We start with an antibody Fv modelled against the RelE-family toxin of a toxin-antitoxin system from the Microgenomates group.

Here is the target: MKVIYHPEVDKTIRDLSNKENSRVVKVVDFFESSKFLLDQKYLKKIMKGLWELRAGRYRLLFGISGGNAIVTRLFLKKTQKTPDREIKLAIKRLNEYEQ

And here is the starting design: VH: EVQLQESGPSLVKPSQTLSLTCSVTGDSITILSWNWIRKFPGNKLEYMGYITDDGDTGYSPSLKSRISITRDTSKNQHYLQLNSVTSEDTATYYCASLGSDDSDAGVYWGQGTTLTVSS VL: DIVMTQSHKFMSTSVGHRVSITCKASQDIDGWLAWYQQKPGQSPKLLIYWASTRYTGVPDRFTGSGSGTDFTLTISNVQSEDLADYFCQQYYGDISTFGGGTKLEIK

A model of the two together, with the target as the first chain:
Amino acid sequence: MKVIYHPEVDKTIRDLSNKENSRVVKVVDFFESSKFLLDQKYLKKIMKGLWELRAGRYRLLFGISGGNAIVTRLFLKKTQKTPDREIKLAIKRLNEYEQ
Amino acid sequence: EVQLQESGPSLVKPSQTLSLTCSVTGDSITILSWNWIRKFPGNKLEYMGYITDDGDTGYSPSLKSRISITRDTSKNQHYLQLNSVTSEDTATYYCASLGSDDSDAGVYWGQGTTLTVSS
Amino acid sequence: DIVMTQSHKFMSTSVGHRVSITCKASQDIDGWLAWYQQKPGQSPKLLIYWASTRYTGVPDRFTGSGSGTDFTLTISNVQSEDLADYFCQQYYGDISTFGGGTKLEIK
């Protein structure tokens, strides 16, 4: 399984500080190798077909398409609950990778 | 080649504080979390708690008033402290880590260290 | 706490036979279930995670199945080196819990 970033997420990752980028990349790389060996401190199921990867204060929403994890949102956690707008946009972007 | 090793006393008196160290040696590996588990004489396993690489901790409800897990990242060491021990804390103590190199994730366990609480 | 129950403390079998070890969770844990093997004098070794995914280096004769609350570890073509304690573990919660263990004896 490989992690693929939506173009807007890729831009966001490149704009992070070196420290923030390193933390996000570390957890993403770990997910690529471990998948569901990660527990819910790092990996949470939001709903059927949508997952949340947790990297410090950052959250990455992704779905599985074609055997790959498609990351469609990256955002800074402001509250404990994932905002509905983030979920809706993540799903909308996942539809671009439907197959 | 990655090795975890528990160290500390083998005997502690009731009401004292148990202190154990987990050390990592061997090849370079990225560790996400450190965990402490113990096995009682009756062959029951108990998950005690964790510390993450960014310092977040969580403890078993049965232990949360007595337990502390800390780390020293410069030494690649993590520590278990359990206060006010009784004979019911006699067990083999393991540290375990969730870690990854470039291509493989893994769960690594120490050899275990047996601690007896006796007066 | 999520209680994990292994209903059989002991099981006995012969080389070449098939054995199934069961584990039941007190609540739905989806697929966050692992199986560990612990041989005498050794540390626990991970066999299965995510209910059915075989850990690296684990022989194909070990298979995990189930989801939700009912889980099974099946050992086909049992070998003499499979003499061990077997534990299920939920890692659905931040704080994991283990089943009581099943000792497999080879006769």
């Amino acid at each position: 399984m490989k992690v693929i970033y939506h173009p807007e997420v890729d831009k966001t990752i490149r704009d992070l500080s070196n420290k923030e980028n390193s933390r996000v990349v570390k957890v993403v790389d770990f997910f690529e190798s471990s998948k569901f060996l990660l527990d819910q401190k790092y990996l949470k199921k939001i709903m059927k077909g949508l997952w949340e990867l947790r990297a410090g204060r950052y959250r990455l929403l992704f779905g599985i398409s074609g055997g790959n994890a498609i990351v469609t949102r990256l955002f800074l956690k402001k509250t404990q609950k994932t905002p509905d707008r983030e979920i809706k946009l993540a799903i909308k972007r996942l539809n671009e990778y439907e197959q | 080649e990655v090795q975890l090793q528990e160290s500390g006393p083998s005997l502690v008196k009731p009401s004292q504080t148990l202190s154990l160290t987990c050390s990592v040696t061997g090849d370079s590996i990225t560790i996400l979390s450190w965990n402490w588990i113990r096995k009682f004489p009756g062959n029951k396993l108990e998950y005690m708690g964790y510390i993450t690489d960014d310092g977040d901790t969580g403890y078993s409800p049965s232990l949360k008033s007595r337990i502390s897990i800390t780390r020293d990242t410069s030494k690649n060491q993590h520590y278990l402290q359990l206060n006010s021990v009784t004979s019911e804390d006699t067990a083999t103590y393991y540290c375990a880590s969730l870690g990854s190199d470039d291509s493989d994730a893994g769960v690594y366990w120490g050899q275990g260290t047996t601690l007896t609480v006796s007066s | 706490d999520i209680v994990m129950t292994q209903s059989h403390k002991f099981m006995s079998t012969s080389v070449g036979h098939r054995v199934s070890i069961t584990c039941k969770a007190s609540q739905d844990i989806d697929g966050w279930l692992a199986w560990y093997q612990q041989k005498p004098g050794q540390s626990p070794k991970l066999l299965i995670y995510w209910a059915s995914t075989r850990y690296t280096g684990v022989p194909d004769r070990f298979t995990g199945s189930g989801s939700g609350t009912d889980f099974t570890l099946t050992i086909s073509n049992v070998q003499s080196e499979d003499l061990a304690d077997y534990f299920c573990q939920q890692y659905y919660g931040d704080i994991s819990t283990f089943g009581g263990g099943t000792k497999l004896e080879i006769k």

Every structure, gain, loss and tie that follows is a computational estimate rather than a measurement. Binder residues carry HC or LC, for heavy or light chain, and are numbered sequentially along each chain; unprefixed residues are the target's.

The heavy chain lies across the helical residues Lys26, Phe30, Ser33 and Ser34 and reaches the loop running from Phe36 to Tyr42. The light chain meets that loop with aromatic side chains and extends to Lys45 and Trp51 in the strands. Each mutant is built on, and compared with, the best design so far: the incumbent.

## Mutant 1

We begin with HC p.Leu32Phe and HC p.Ala105Leu. The original leucine rests against Lys26, Phe30 and Tyr42, and the alanine against Phe30, Ser33 and Ser34. Should these substitutions be adopted, we expect the target to be held far more weakly. No reliable pose emerges, so we can only suspect that extra bulk near Phe30 fits poorly.

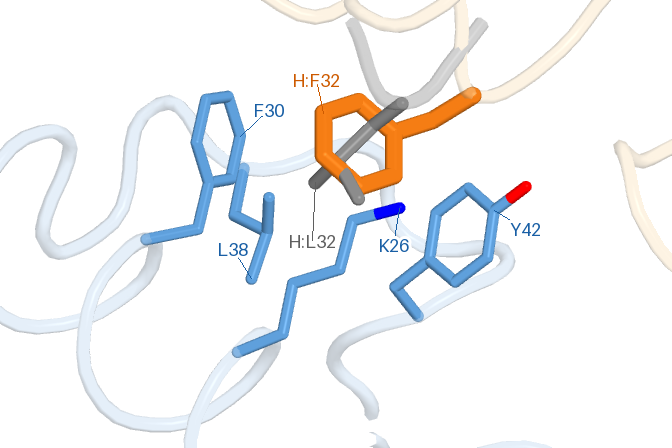
HC p.Leu32Phe, with the old side chain gray, the new one orange, and target Lys26, Phe30, Leu38 and Tyr42 blue. Each close-up shows one of several predicted models, with close polar atoms joined by dashes; a bond that most other predictions lack is treated as absent in the text.

## Mutant 2

Next, HC p.Gly99Trp replaces a glycine that grazes Phe30, and HC p.Ala105Gln revisits that alanine. This binder should, by prediction, bind less avidly than the incumbent. The tryptophan still only grazes Phe30, while the glutamine hydrogen-bonds to the Ser33 backbone but leaves Phe30. Larger side chains seem to buy little packing here.

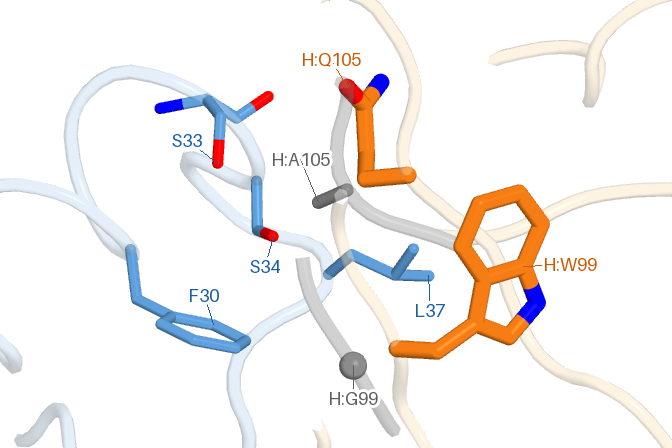
HC p.Ala105Gln and HC p.Gly99Trp beside target Phe30, Ser33, Ser34 and Leu37.

## Mutant 3

Now take HC p.Thr52Glu with LC p.Tyr91Ser. The threonine touches Tyr42; the tyrosine lies against Asp39 and hydrogen-bonds to the Phe36 backbone. The pair severely compromises predicted affinity. With no trustworthy pose, either a charge beside Tyr42 or the missing ring could be responsible.

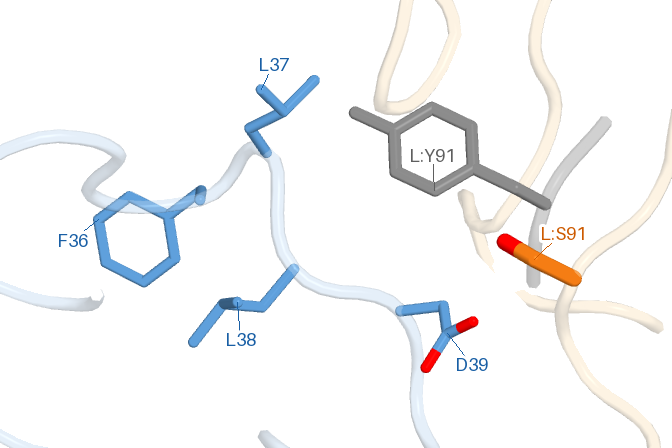
LC p.Tyr91Ser with target Phe36 through Asp39.

## Mutant 4

HC p.Asp104Ser changes a residue skimming Ser33, and LC p.Tyr92Leu one whose backbone hydrogen-bonds to Gln40. In the predictions, the pair appears roughly neutral, so the incumbent stays. The serine has no lasting contact and the leucine only brushes Gln40, suggesting that neither original side chain contributes much.

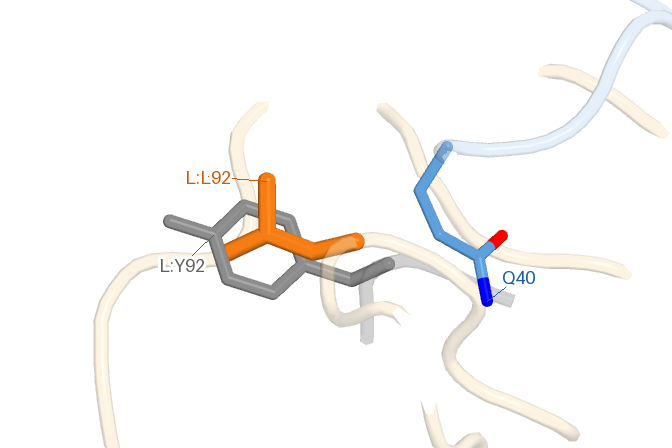
LC p.Tyr92Leu beside target Gln40.

## Mutant 5

Consider HC p.Thr52Ile and HC p.Val107Ile, at residues touching Tyr42 and Leu37 respectively. Within the binder, these changes increase predicted affinity, and both are carried forward. HC Ile52 covers Lys41 as well as Tyr42, whereas HC Ile107 hardly reaches Leu37. The HC Asp53 backbone gains a hydrogen bond to Tyr42, and HC Asp54 and HC Asp56 form salt bridges with Arg54. A more hydrophobic side chain plausibly suits the lysine's stalk and the tyrosine's ring, though we cannot divide the credit.

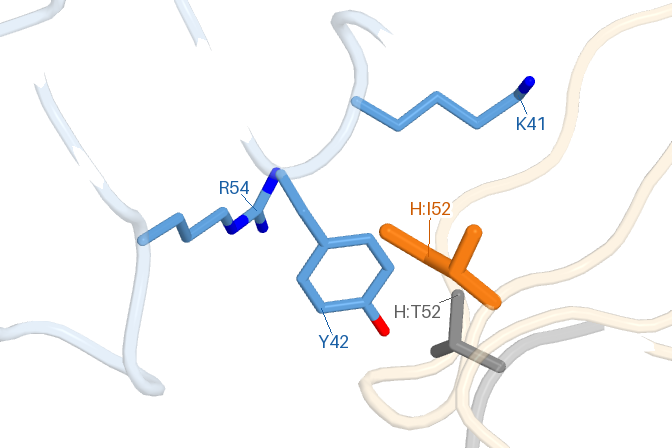
HC p.Thr52Ile with target Lys41, Tyr42 and Arg54.

## Mutant 6

Here HC p.Asp104Glu and HC p.Gly106Arg join LC p.Tyr91Arg. The aspartate skims Ser33, the glycine skims Phe30 and Leu37, and the tyrosine engages Phe36 and Asp39. Should all three be adopted, the target is predicted to be held about equally tightly, and none is kept. LC Arg91 bonds to the Leu37 backbone and forms a salt bridge with Asp39, perhaps compensating for the lost ring. The other newcomers make only glancing contact.

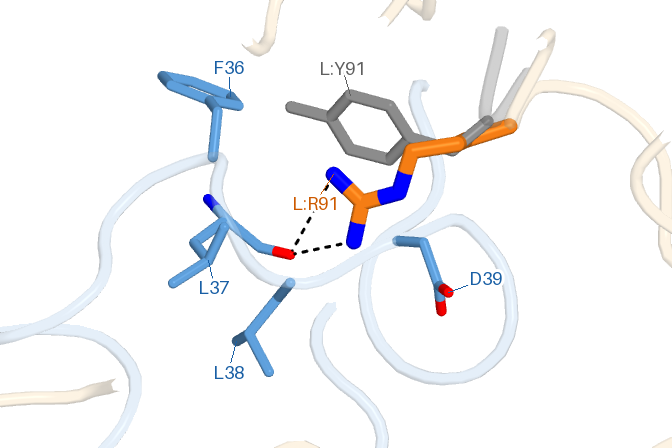
LC p.Tyr91Arg with target Phe36 through Asp39.

## Mutant 7

LC p.Asp30Asn alters the salt-bridge partner of Lys45, and LC p.Tyr55Asp a residue brushing Leu37. We expect this binder to bind far less avidly than the incumbent. Neither new residue keeps a stable contact, the pose shifts, and the heavy chain's bridges to Arg54 disappear. The charge pair with Lys45 may help position the Fv, although the new aspartate could also be at fault.

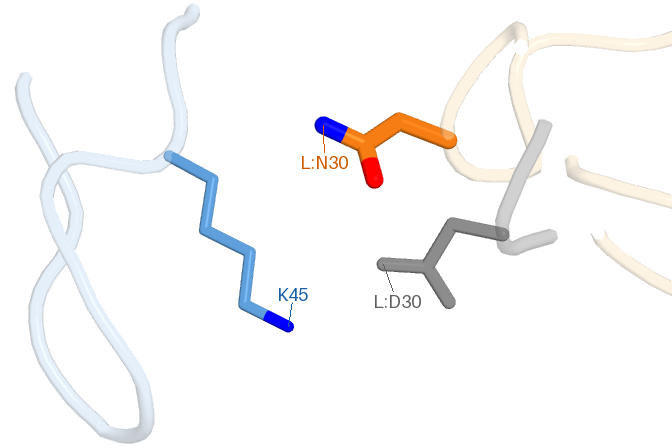
LC p.Asp30Asn beside target Lys45.

## Mutant 8

Now we have LC p.Tyr49Ile, LC p.Tyr92His and LC p.Asp94Trp. The first site, in the framework, lies against Phe36 and Leu37; the others bond through their backbones to Gln40 and Lys41 respectively. Together they compromise predicted affinity. Yet those contacts survive, and the tryptophan adds packing against Gln40 and Lys41, so the contacts do not explain the loss.

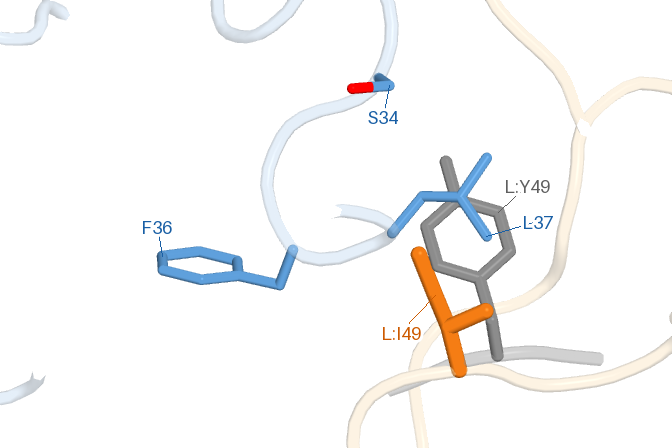
LC p.Tyr49Ile with target Ser34, Phe36 and Leu37.

## Mutant 9

HC p.Ile52Thr returns threonine to the site over Lys41 and Tyr42, while LC p.Trp32Tyr replaces a ring spanning Asp39, Gln40, Leu43 and Trp51. Computationally, this appears to compromise binding. The threonine keeps only Lys41, the Arg54 bridges go, and the tyrosine trades broad packing for a hydrogen bond to the Leu43 backbone. Reduced nonpolar coverage at either site could explain it.

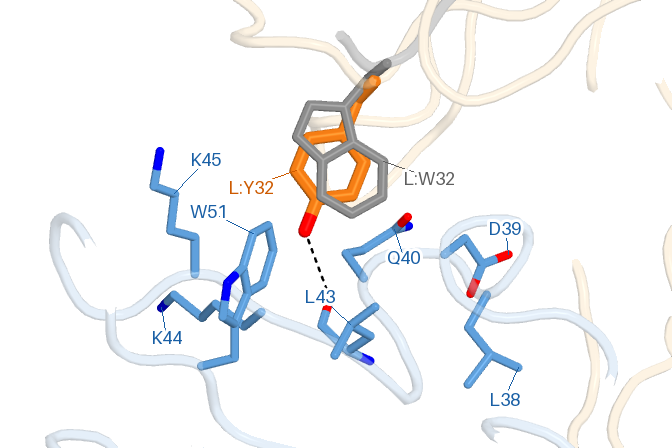
LC p.Trp32Tyr among target residues including Asp39, Gln40, Leu43 and Trp51.

## Mutant 10

HC p.Ser33Tyr, HC p.Asp102Gly and LC p.Ser96Arg all replace residues with no consistent target contact. Within the binder, the changes increase predicted affinity, giving us a new incumbent.

HC Tyr33 nestles against Leu38, Asp39, Lys41 and Tyr42, hydrogen-bonding to both the backbone and side chain of Asp39. LC Arg96 adds a salt bridge to that same aspartate, while HC Gly102 stays unengaged. The likely gain comes from longer side chains reaching Asp39 from both chains with complementary chemistry, though no substitution is tested alone.

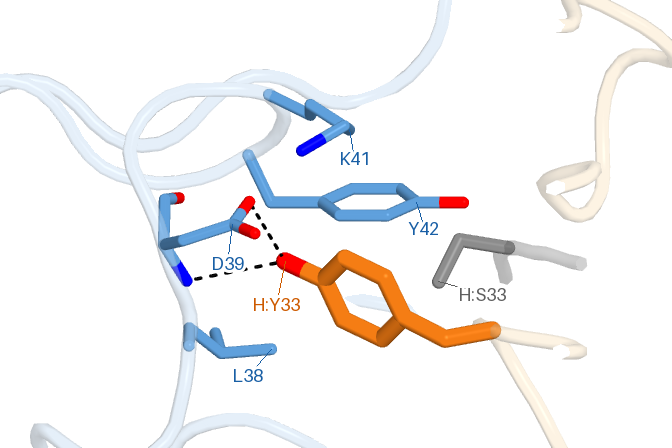
HC p.Ser33Tyr with target Leu38, Asp39, Lys41 and Tyr42.

## Mutant 11

We pair HC p.Asp104Glu, on the fringe of Ser33, with LC p.Tyr91Phe, at the tyrosine touching Asp39 and bonded to Phe36. Should these be adopted, we expect the target to be held more weakly. The glutamate stays peripheral. The phenylalanine keeps Asp39 but loses the Phe36 backbone bond, which suggests that the hydroxyl matters, even though LC Trp50 picks up a bond there.

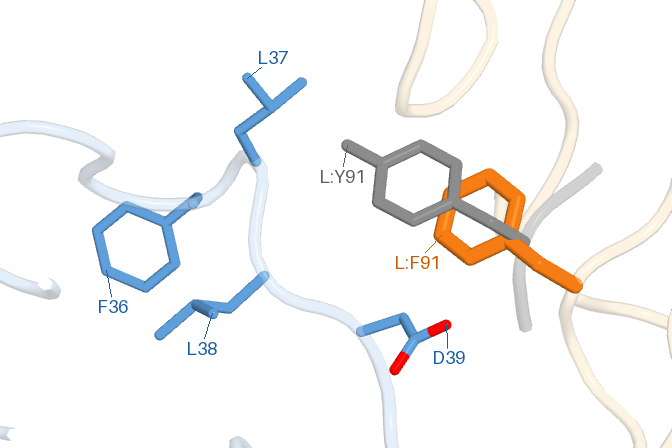
LC p.Tyr91Phe with target Phe36 through Asp39.

## Mutant 12

HC p.Ser103Asp changes another residue skimming Ser33, and LC p.Tyr91Arg again replaces the partner of Phe36 and Asp39. As modelled, this binder should bind less avidly than the incumbent. The aspartate remains marginal. The arginine bonds to the Leu37 backbone but makes no bridge to Asp39, and HC Tyr33 loses Leu38. Perhaps, with HC Tyr33 and LC Arg96 now occupying Asp39, the compensation proposed for mutant 6 is unavailable.

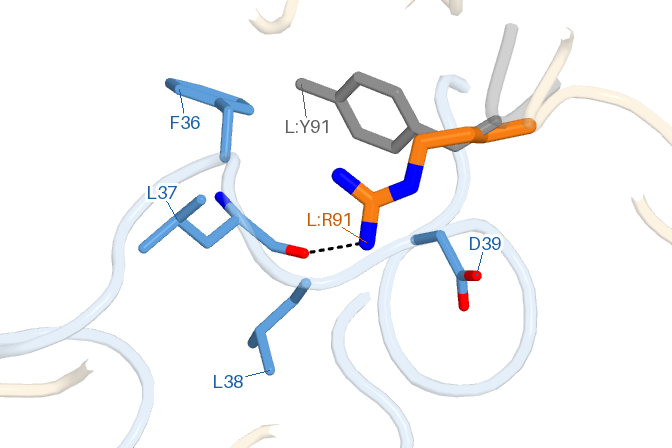
LC p.Tyr91Arg beside target Phe36, Leu37, Leu38 and Asp39.

## Mutant 13

Next are HC p.Asp104Ile, at the edge of Ser33, and LC p.Tyr92Ser, where the backbone bonds to Gln40. The substitutions essentially spare predicted affinity, and the incumbent stands. Both new residues merely brush those partners, so again these positions look tolerant.

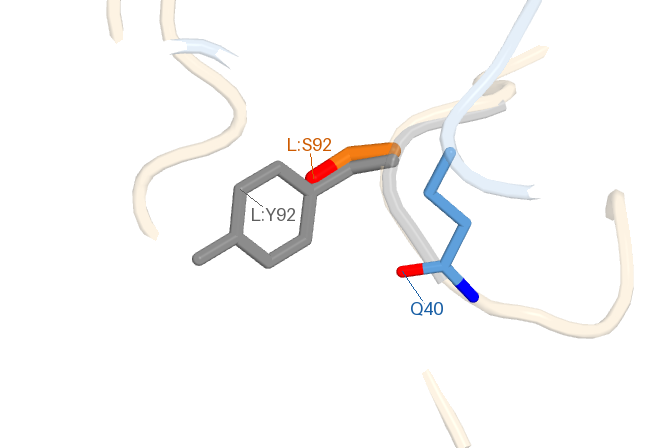
LC p.Tyr92Ser beside target Gln40.

## Mutant 14

Now the same HC p.Asp104Ile, near Ser33, comes with LC p.Tyr91Arg, at the contact with Phe36 and Asp39. In the predictions, this appears to compromise binding severely. The isoleucine just grazes Ser33, the arginine bonds to the Leu37 backbone, and HC Tyr33 loses both Leu38 and its bond to the Asp39 backbone. Since the isoleucine is tolerated in mutant 13, suspicion falls on the arginine.

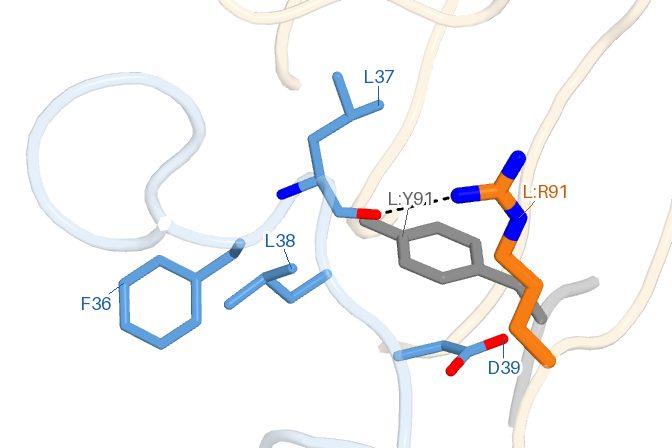
LC p.Tyr91Arg against target residues Phe36 to Asp39.

## Mutant 15

HC p.Asp56Tyr replaces a residue now only skirting Arg54, and LC p.Trp32Gln the ring across Asp39, Gln40, Leu43 and Trp51. Within the binder, these changes greatly decrease predicted affinity. The tyrosine finds no stable partner, the glutamine scarcely reaches Gln40, and the pose moves, loosening HC Tyr33. Losing the broad indole surface is the likelier cause.

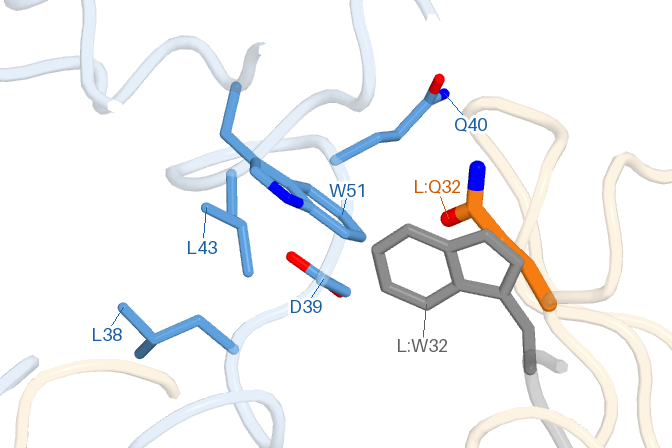
LC p.Trp32Gln with target Leu38, Asp39, Gln40, Leu43 and Trp51.

## Mutant 16

What about LC p.Trp32Tyr with LC p.Tyr91Arg? Both original rings touch Asp39, with the tryptophan extending to Trp51 and the tyrosine to Phe36. Should both be adopted, the predicted grip weakens. The new tyrosine bonds to the Lys45 backbone, the arginine makes only faint contacts, and HC Tyr33 again loses part of its hold. New hydrogen bonds apparently cannot replace the aromatic packing.

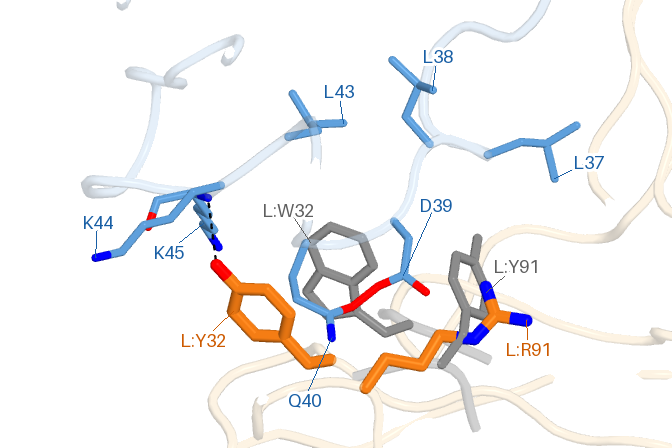
LC p.Trp32Tyr and LC p.Tyr91Arg with target Leu37 through Gln40 and Leu43 through Lys45.

## Mutant 17

HC p.Tyr33Ser puts serine back where tyrosine bonds to Asp39, alongside LC p.Trp32Tyr at the ring reaching from Asp39 to Trp51. We expect this binder to bind less avidly than the incumbent. The serine is out of steady contact, while LC Tyr32 touches Gln40 and bonds to the Leu43 backbone. Both sites let go of Asp39, so both may contribute.

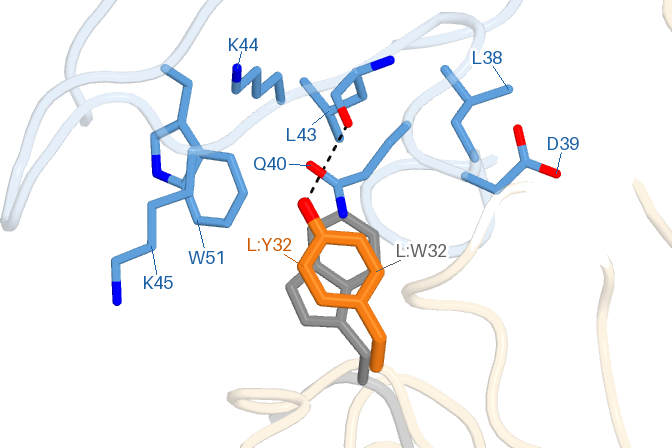
LC p.Trp32Tyr near target residues including Asp39, Gln40, Leu43 and Trp51.

## Mutant 18

HC p.Leu32Ile changes a residue that lies against Phe30 and Tyr42 and bonds to the latter through its backbone; HC p.Thr57Ile changes one without a regular contact. The pair boosts predicted affinity, and both are kept. HC Ile32 retains the packing without the hydrogen bond, and HC Ile57 stays unengaged. HC Asp53 now meets Phe30 as HC Leu98 and HC Ser100 leave it, and HC Ala105 forms a backbone-to-backbone bond with Ser33. A subtle reseating may help, but these mixed changes give no clear explanation.

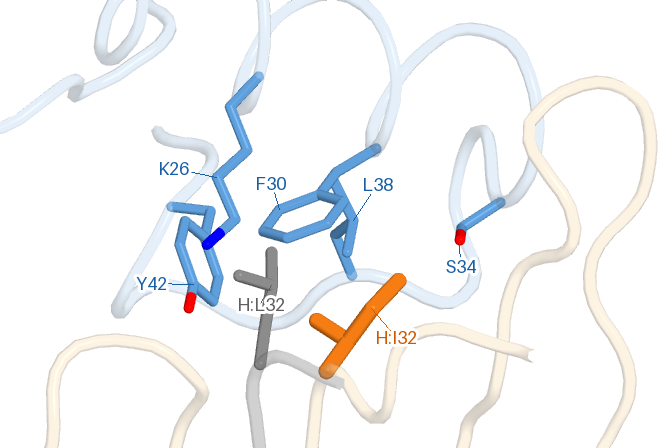
HC p.Leu32Ile with target Lys26, Phe30, Ser34, Leu38 and Tyr42.

## What the target wants

That makes mutant 18 our overall best: VH: EVQLQESGPSLVKPSQTLSLTCSVTGDSITIIYWNWIRKFPGNKLEYMGYIIDDGDIGYSPSLKSRISITRDTSKNQHYLQLNSVTSEDTATYYCASLGSDGSDAGIYWGQGTTLTVSS VL: DIVMTQSHKFMSTSVGHRVSITCKASQDIDGWLAWYQQKPGQSPKLLIYWASTRYTGVPDRFTGSGSGTDFTLTISNVQSEDLADYFCQQYYGDIRTFGGGTKLEIK

It carries HC p.Leu32Ile, HC p.Ser33Tyr, HC p.Thr52Ile, HC p.Thr57Ile, HC p.Asp102Gly, HC p.Val107Ile and LC p.Ser96Arg. It is predicted to bind far better than the start, with a confidently modelled interface.

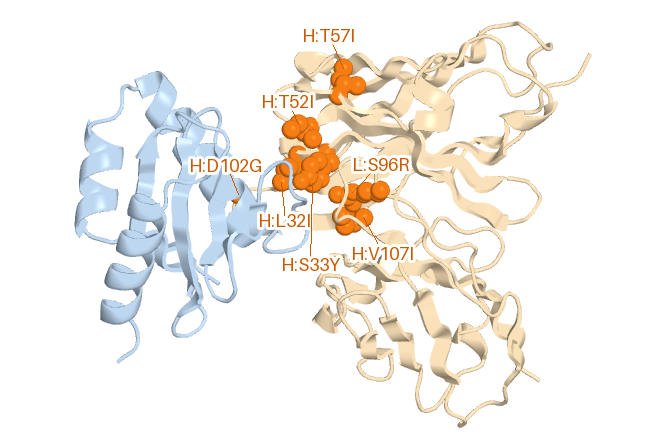
The final complex, with the target pale blue, the binder pale orange, and side chains that differ from the start as orange spheres.

So what do the predictions favor, remembering that every substitution comes with others? They favor surrounding the target's loop from Phe36 to Tyr42. Asp39 takes a hydrogen-bonding ring at HC Tyr33 and a positive charge at LC Arg96. LC Trp32 supplies a broad aromatic face, and LC Tyr91 both a ring and a hydroxyl for the Phe36 backbone. Branched hydrophobic side chains, HC Ile32 and HC Ile52, cover Phe30, Lys41 and Tyr42, while the acidic HC Asp53 and LC Asp30 pair with Lys26 and Lys45.

HC Asp104 and LC Tyr92 appear to leave room for variation. The predictions disfavor added bulk at HC positions 32 and 105, smaller replacements for LC Trp32, and losing the charge opposite Lys45. They also argue against replacing LC Tyr91, even with an arginine, once Asp39 already has its partners.